Shaping a nanobody against a type III secretion protein

A lone histidine sits among the nonpolar and charged side chains of a mostly helical site on our target, a type III secretion protein from Burkholderiaceae.

Target sequence: MQPDDDDDVAQLGRAVIDSIMGDRFDEAEALLERLCVARPAARSLLIFPVAIAIRRGRPQDALHLVNGLHEDERPDLKALCLHALGDPLWHSYAVEHQDSPDPDISKAMRGLLGIERQAHGFEPAR

Starting nanobody: DVQLVESGGGLVQAGGSLRLSCAASGFTFSFDAEYWGRQAPGKGREWVSFIFRDESIIAYASSVKGRFTISRDNAKNTLYLQMNNLKPEDTALYYCAKDQLIIYGLLEFSWGQGTQVTVSS

Folding the sequences together gives this model.
Amino acid sequence: MQPDDDDDVAQLGRAVIDSIMGDRFDEAEALLERLCVARPAARSLLIFPVAIAIRRGRPQDALHLVNGLHEDERPDLKALCLHALGDPLWHSYAVEHQDSPDPDISKAMRGLLGIERQAHGFEPAR
Amino acid sequence: DVQLVESGGGLVQAGGSLRLSCAASGFTFSFDAEYWGRQAPGKGREWVSFIFRDESIIAYASSVKGRFTISRDNAKNTLYLQMNNLKPEDTALYYCAKDQLIIYGLLEFSWGQGTQVTVSS
């Protein structure tokens, strides 16, 4: 029995988030690696390295991380990375998947489309 | 925008239980992580628990481990926190948060008013 493992994971998870939000990216990457060693399943959670890359101003690195996935995997992360790049392909991903039967995917795609609508304001089509 | 509404708080005796809910309305990103936080009077914000999208990791702060259980109901777009064996030190304003804020800016808990939990001795 190792109850400290859950405590270590909880502390690591919080520390990763705090480091990302404080823009301490080298620390965040080191802490994330420790989290992944403690819980190997965490290596499949690309949201953290994607967030680090995007906040560091390197959205192409974020896109590289998700490009190795199968075509149907994580279209939400792919659209997010493309949106951060300013690449209009993000819109095609979002429209294609906004009615996905996976509620996490459909909500993310509709949210991304809603952010662009808010950023441009309400304007009639031309 | 997403609105997060916490509910289920109240006054409870030490040793008692409460179940908190966090309902999301509006559109939101797909979440790899969702979590509960709390803020006790005169103290800073404390994370409580988080859950990753496929439940590949569920983690708890050491102060609540074994007593609190986080869960999701994806069909209702609702996050839950079951709190058992409550102690006076659990008294705090409880709020939920989602990870999409990490990517676009500062981590800000979207907490309307939160839900107050008060545990009497």
């Amino acid at each position: 029995m190792q109850p400290d493992d859950d405590d270590d994971v909880a502390q690591l998870g919080r520390a990763v988030i705090d480091s990302i939000m404080g823009d301490r990216f080298d620390e965040a990457e080191a802490l994330l690696e420790r989290l992944c060693v403690a819980r190997p399943a965490a290596r499949s959670l690309l949201i953290f390295p994607v967030a680090i890359a995007i906040r560091r101003g390197r959205p192409q690195d974020a896109l590289h991380l998700v490009n190795g996935l199968h075509e149907d995997e994580r279209p939400d992360l792919k659209a997010l990375c493309l949106h951060a790049l300013g690449d209009p392909l993000w819109h095609s991903y979002a429209v294609e998947h906004q009615d996905s039967p996976d509620p996490d995917i459909s909500k993310a795609m509709r949210g991304l489309l809603g952010i662009e609508r808010q950023a441009h304001g309400f304007e009639p089509a031309r | 925008d997403v609105q997060l509404v916490e509910s289920g708080g109240g006054l409870v005796q030490a040793g008692g239980s409460l179940r908190l809910s966090c309902a999301a309305s509006g559109f939101t990103f797909s979440f790899d992580a969702e979590y509960w936080g709390r803020q006790a009077p005169g103290k800073g914000r404390e994370w409580v628990s988080f859950i990753f999208r496929d439940e590949s990791i569920i983690a708890y702060a050491s102060s609540v481990k074994g007593r609190f259980t986080i869960s999701r109901d994806n069909a209702k777009n609702t996050l839950y926190l079951q709190m058992n064996n409550l102690k006076p030190e659990d008294t705090a304003l409880y709020y939920c948060a989602k990870d999409q804020l990490i990517i676009y800016g500062l981590l800000e808990f979207s907490w309307g008013q939160g839900t107050q939990v008060t545990v009497s001795s």

Every structure and outcome here is computed, not measured. Numbering runs sequentially along each chain, with no antibody scheme. Each step mutates the current lead, the best design so far.

1. L107F changes a CDR3 leucine that rests on target M21. The modelled interface improves greatly, and this variant becomes the current lead. The phenylalanine reaches target I17 as well as M21, so its broad ring probably covers this nonpolar patch more fully.

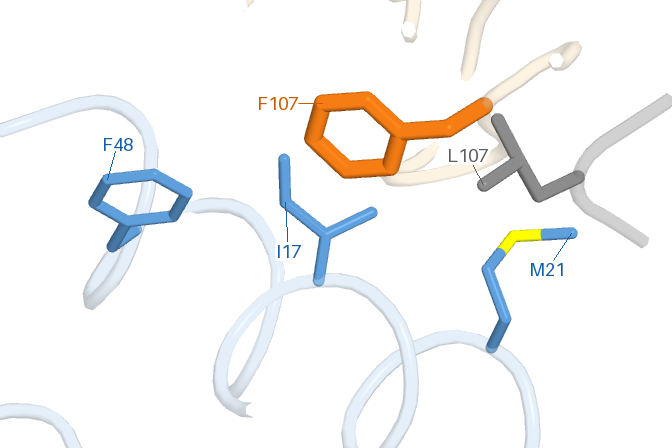
L107F beside target I17, M21 and F48, with the old side chain gray, the new one orange and target residues blue. Only one of the repeated predictions is pictured each time, with dashes for its possible hydrogen bonds; the description keeps to bonds found in a majority of the models.

2. S30G removes a CDR1 serine hydrogen-bonded to target D76, while G105M replaces a CDR3 glycine grazing target I20, M21, A51 and R55. The modelled interface holds steady, and neither mutation is kept. The methionine packs widely, including against target I47, I54 and L80, but losing the hydrogen bond may offset that.

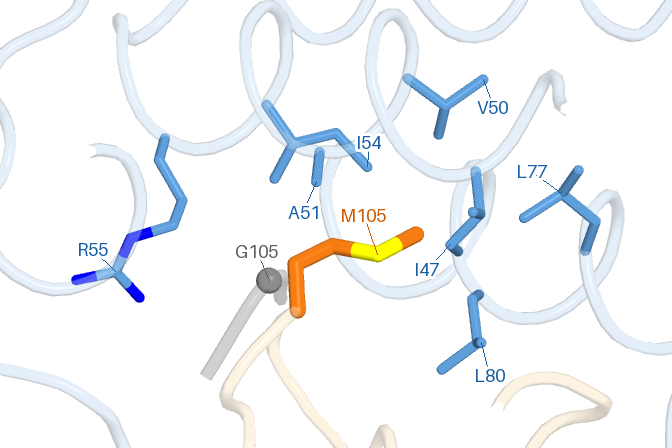
G105M among target I47, A51, I54, R55 and L80.

3. In CDR1, Y35K replaces a tyrosine lying against target R14. The modelled interface deteriorates sharply. No reliable pose emerges, though putting a positive charge beside an arginine is a plausible cause.

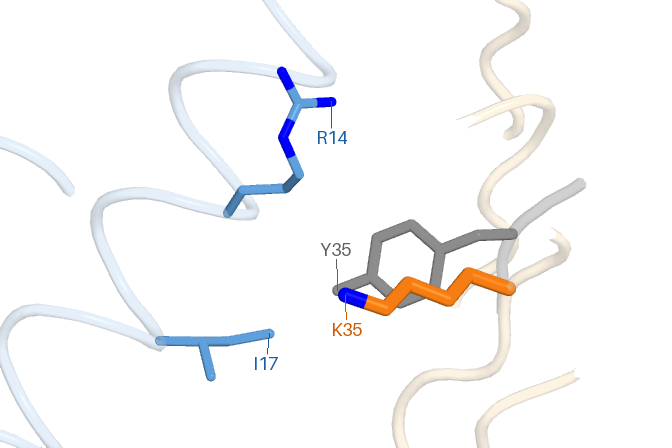
Y35K near target R14 and I17.

4. I57F enlarges a CDR2 isoleucine touching target V9, L35, R39 and A42. Little changes in the modelled interface, so the lead stands. The ring retains only R39 of those partners, suggesting some tolerance here.

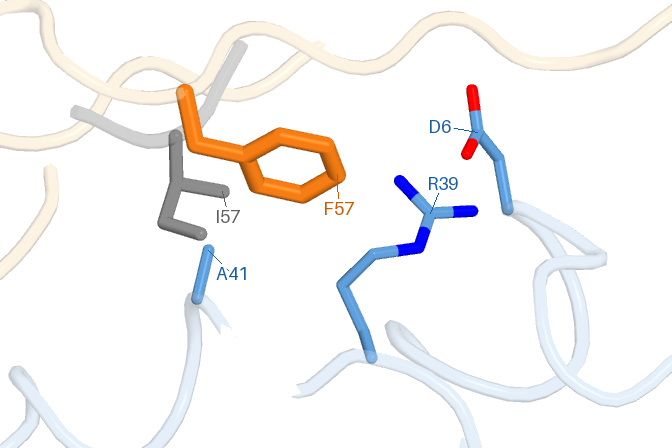
I57F near target D6, R39 and A41, with the old binder overlaid on the new pose.

5. F109D puts an acid in place of a CDR3 phenylalanine with no consistent target partner. The result is a large deterioration of the modelled interface, although the aspartate forms a salt bridge with target R14 and touches M21. Binder W47 and Y60 lose their contacts around target D6 and D7, so the ring may have helped seat the nanobody indirectly.

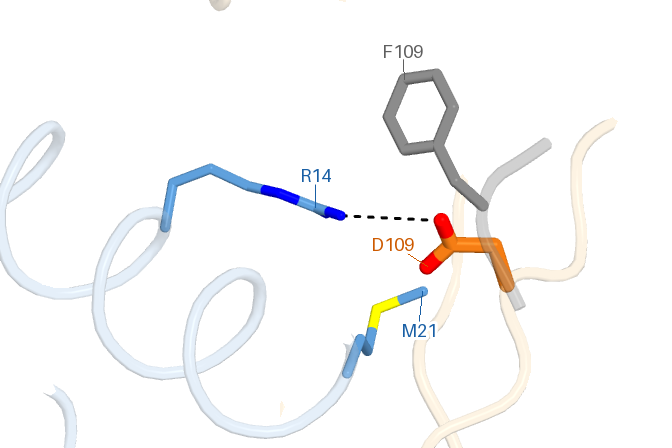
F109D beside target R14 and M21.

6. Y104G removes a CDR3 tyrosine that hydrogen-bonds to target H83 and lies against it and A84; E108P replaces a nearby glutamate without a steady contact. The modelled interface deteriorates severely, and the binder cannot be placed with confidence. Either the missing ring or proline's restricted backbone could be responsible.

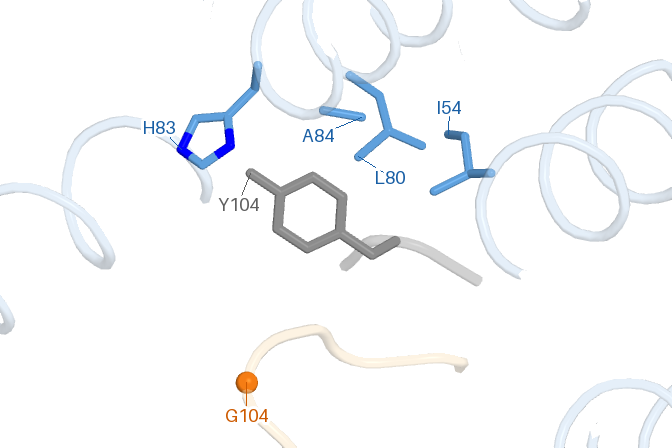
Y104G overlaid on the earlier pose, near target I54, L80, H83 and A84.

7. Y104G now comes with F107L, removing the rings that meet target H83 and A84, and I17 and M21, respectively. The modelled interface deteriorates. The glycine backbone hydrogen-bonds to target R55 and the leucine touches target I17, I20 and I47, apparently without making up for the lost contacts. The two effects cannot be separated here.

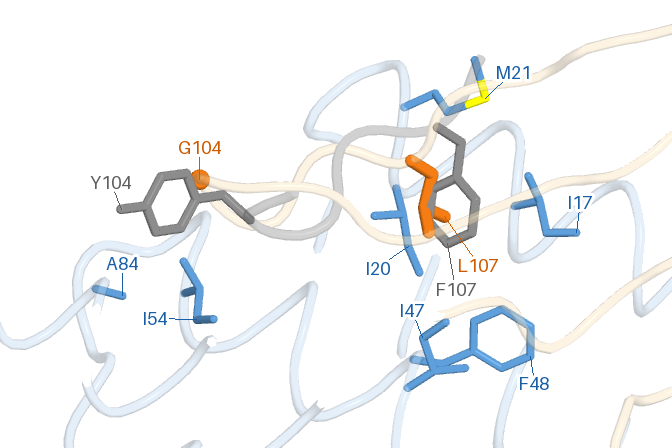
F107L and Y104G with target I17, I20, M21, I47 and A84.

8. F107Y adds a hydroxyl to the CDR3 ring on target I17 and M21. A steep deterioration of the modelled interface follows. The tyrosine keeps only M21, probably because a polar group is costly to bury in this greasy patch.

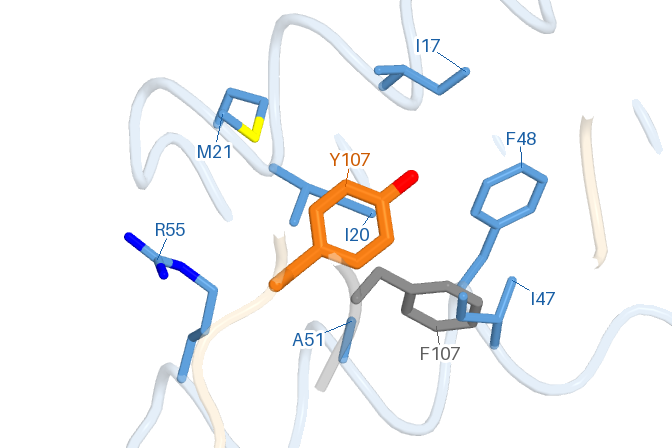
F107Y near target I17, I20, M21 and F48, with the old binder overlaid on the new pose.

9. Y104V alone replaces the tyrosine at target H83 and A84. The modelled interface deteriorates. The valine finds no lasting contact and the pose shifts, suggesting that a short side chain cannot supply the tyrosine's reach or hydrogen bond.

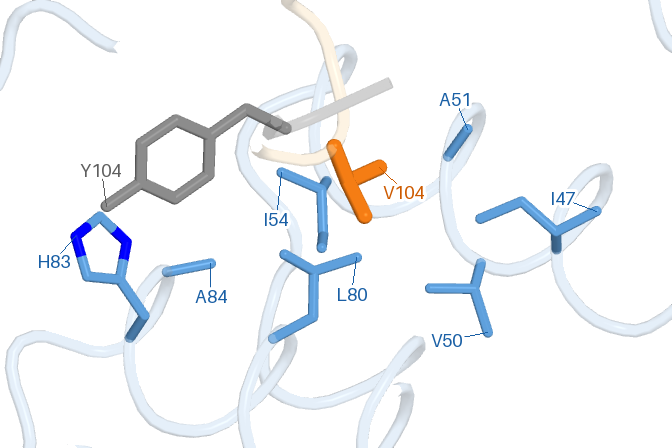
Y104V with target I54, L80, H83 and A84.

10. S30K replaces the CDR1 serine bonded to target D76, and L101N replaces a CDR3 leucine resting on target I47. Together they make the modelled interface deteriorate greatly, leaving no dependable pose. Lysine may be too long, or asparagine too polar for an isoleucine neighbour.

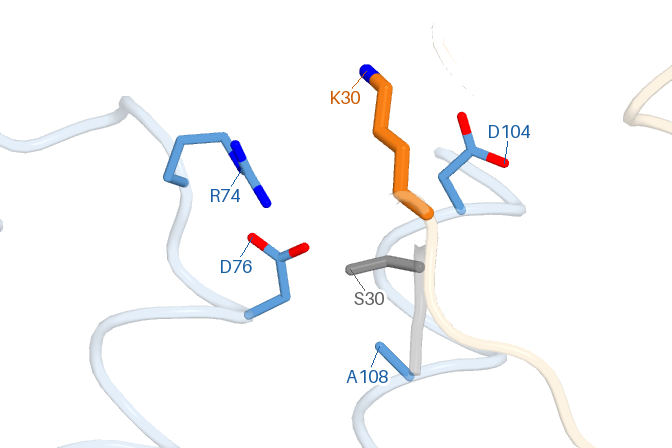
S30K near target R74, D76, D104 and A108.

11. In CDR2, F52I replaces a ring nestled against target L35, L45 and F48, while A59R replaces an alanine beside target D6. The modelled interface deteriorates drastically. Without a trustworthy pose, lost aromatic packing and crowding by the arginine both remain guesses.

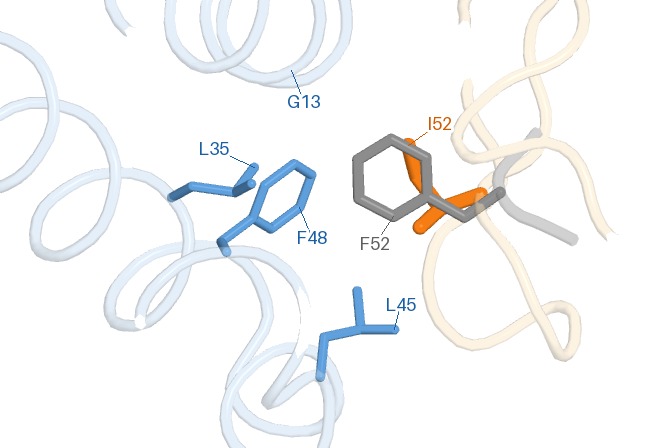
F52I overlaid on the earlier pose, near target G13, L35, L45 and F48.

12. D32I replaces a CDR1 aspartate with no steady partner in the current lead, and L106R replaces a CDR3 leucine on target M21. The modelled interface improves, and both mutations carry forward. The isoleucine settles against target I47 and F48, whereas the arginine only brushes target R55. New nonpolar packing is the likelier reason, though neither mutation is tested alone.

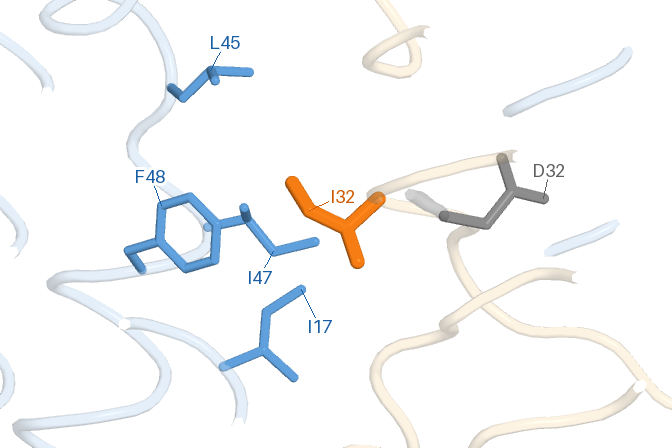
D32I beside target I17, L45, I47 and F48.

13. D99L removes a CDR3 aspartate that pairs with target R14 and touches I17. It comes with Y104G, whose tyrosine now lies against target H83, P124 and A125, with a backbone hydrogen bond to R55. The modelled interface deteriorates heavily. The leucine keeps I17 without the salt bridge, the glycine makes scant contact, and binder F107 leaves target I17 and M21, suggesting wider disruption of the loop.

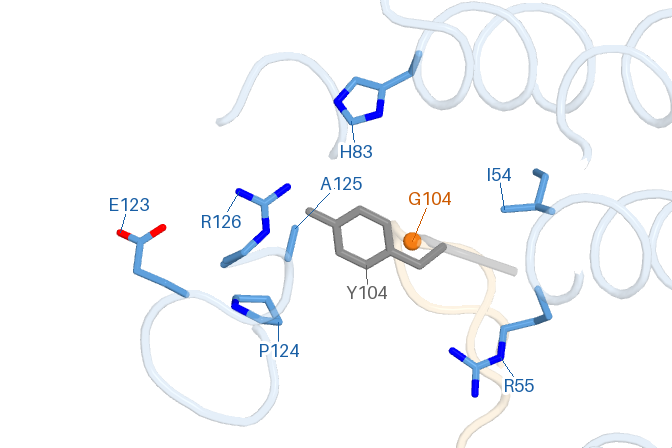
Y104G near target I54, R55, H83, P124 and A125.

14. T28M lengthens a CDR1 residue touching target K107. The modelled interface is essentially unchanged, so threonine stays. The methionine reaches target G111 and I115, but binder R53 loses its salt bridge to target D104, perhaps an even trade.

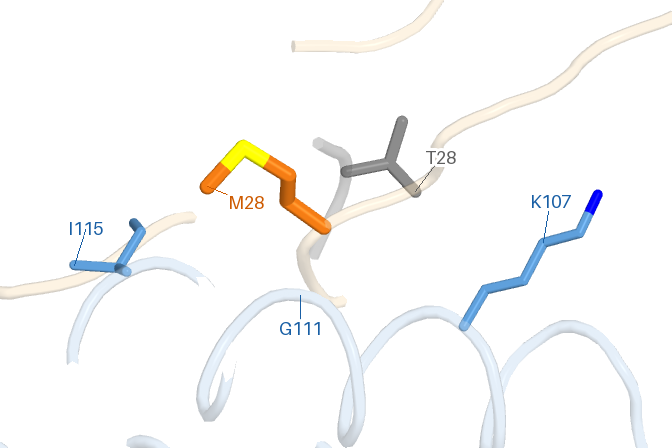
T28M with target K107, G111 and I115.

15. A33W replaces a CDR1 alanine that scarcely reaches target I17. The modelled interface improves, giving a new lead. The tryptophan lies against target G13, I17, L35 and F48 and hydrogen-bonds to the G13 backbone. Glycine leaves a helix surface open, so the indole probably fills unused space while satisfying its own NH group.

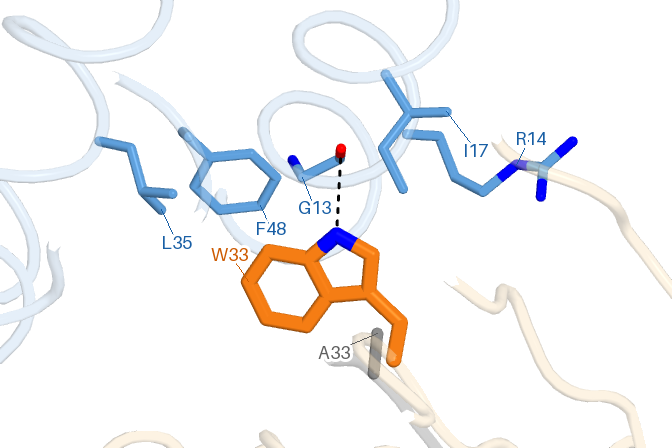
A33W among target G13, R14, I17, L35 and F48.

16. G105D adds an acid at the CDR3 glycine that skims target I20, M21, A51, I54 and R55. The modelled interface deteriorates. The aspartate gains a salt bridge and backbone hydrogen bond to R55 and packs against I54, while binder I103 leaves target H83. These contacts do not clearly explain the result.

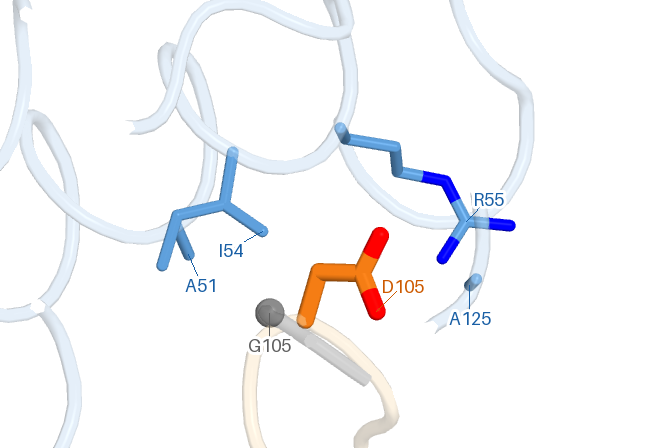
G105D near target A51, I54, R55 and A125.

17. F107L restores leucine where the ring now touches target I17, I20, M21, F48 and A51. The modelled interface stays about level, and the lead keeps phenylalanine. Leucine retains I17, I20 and M21. The contrast with step 1 suggests that the ring matters less once binder I32 and W33 help cover this surface.

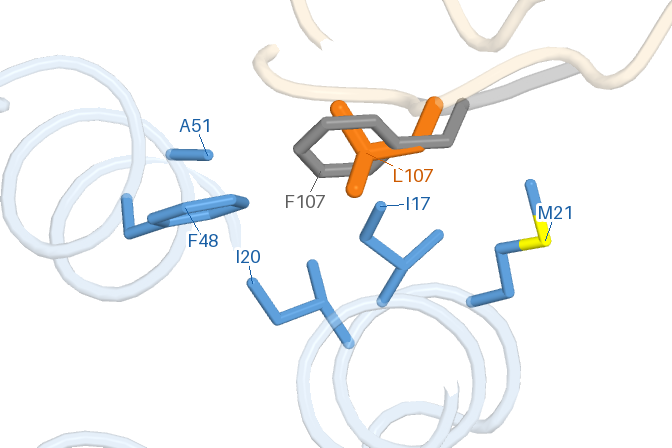
F107L among target I17, I20, M21, F48 and A51.

The best design overall comes from step 15 and carries D32I, A33W, L106R and L107F. Its modelled interface is confidently predicted and greatly improved over the start.

Final sequence: DVQLVESGGGLVQAGGSLRLSCAASGFTFSFIWEYWGRQAPGKGREWVSFIFRDESIIAYASSVKGRFTISRDNAKNTLYLQMNNLKPEDTALYYCAKDQLIIYGRFEFSWGQGTQVTVSS

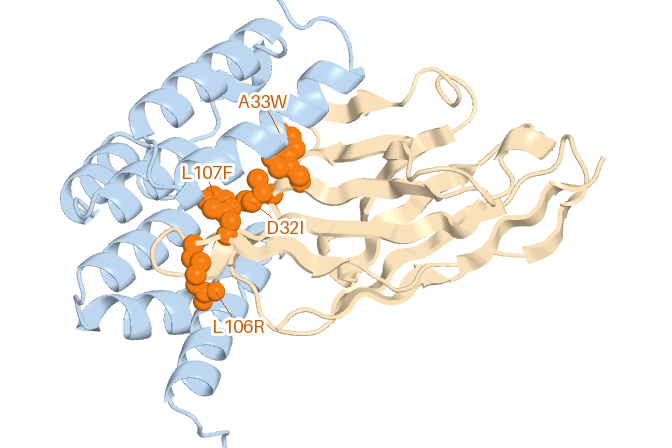
The whole final complex, with the target pale blue, the binder pale orange and side chains that differ from the start as orange spheres.

The predictions favor nonpolar coverage of the target surface around I17, M21, I47 and F48. On the binder, that means tryptophan at 33, probably isoleucine at 32, and phenylalanine at 107, where leucine does about as well in the final design. They also favor tyrosine at 104, reaching target H83. Binder Y35 and D99 at target R14, and binder F52 and L101 on the nonpolar surface, look worth keeping, although the last three are changed only in paired mutations.

The predictions disfavor a hydroxyl on the ring at binder position 107, small residues at 104, lysine at 35, and aspartate at 105 or 109. Both aspartates gain a salt bridge and still fare worse, so a nearby target arginine is not enough reason to add an acid.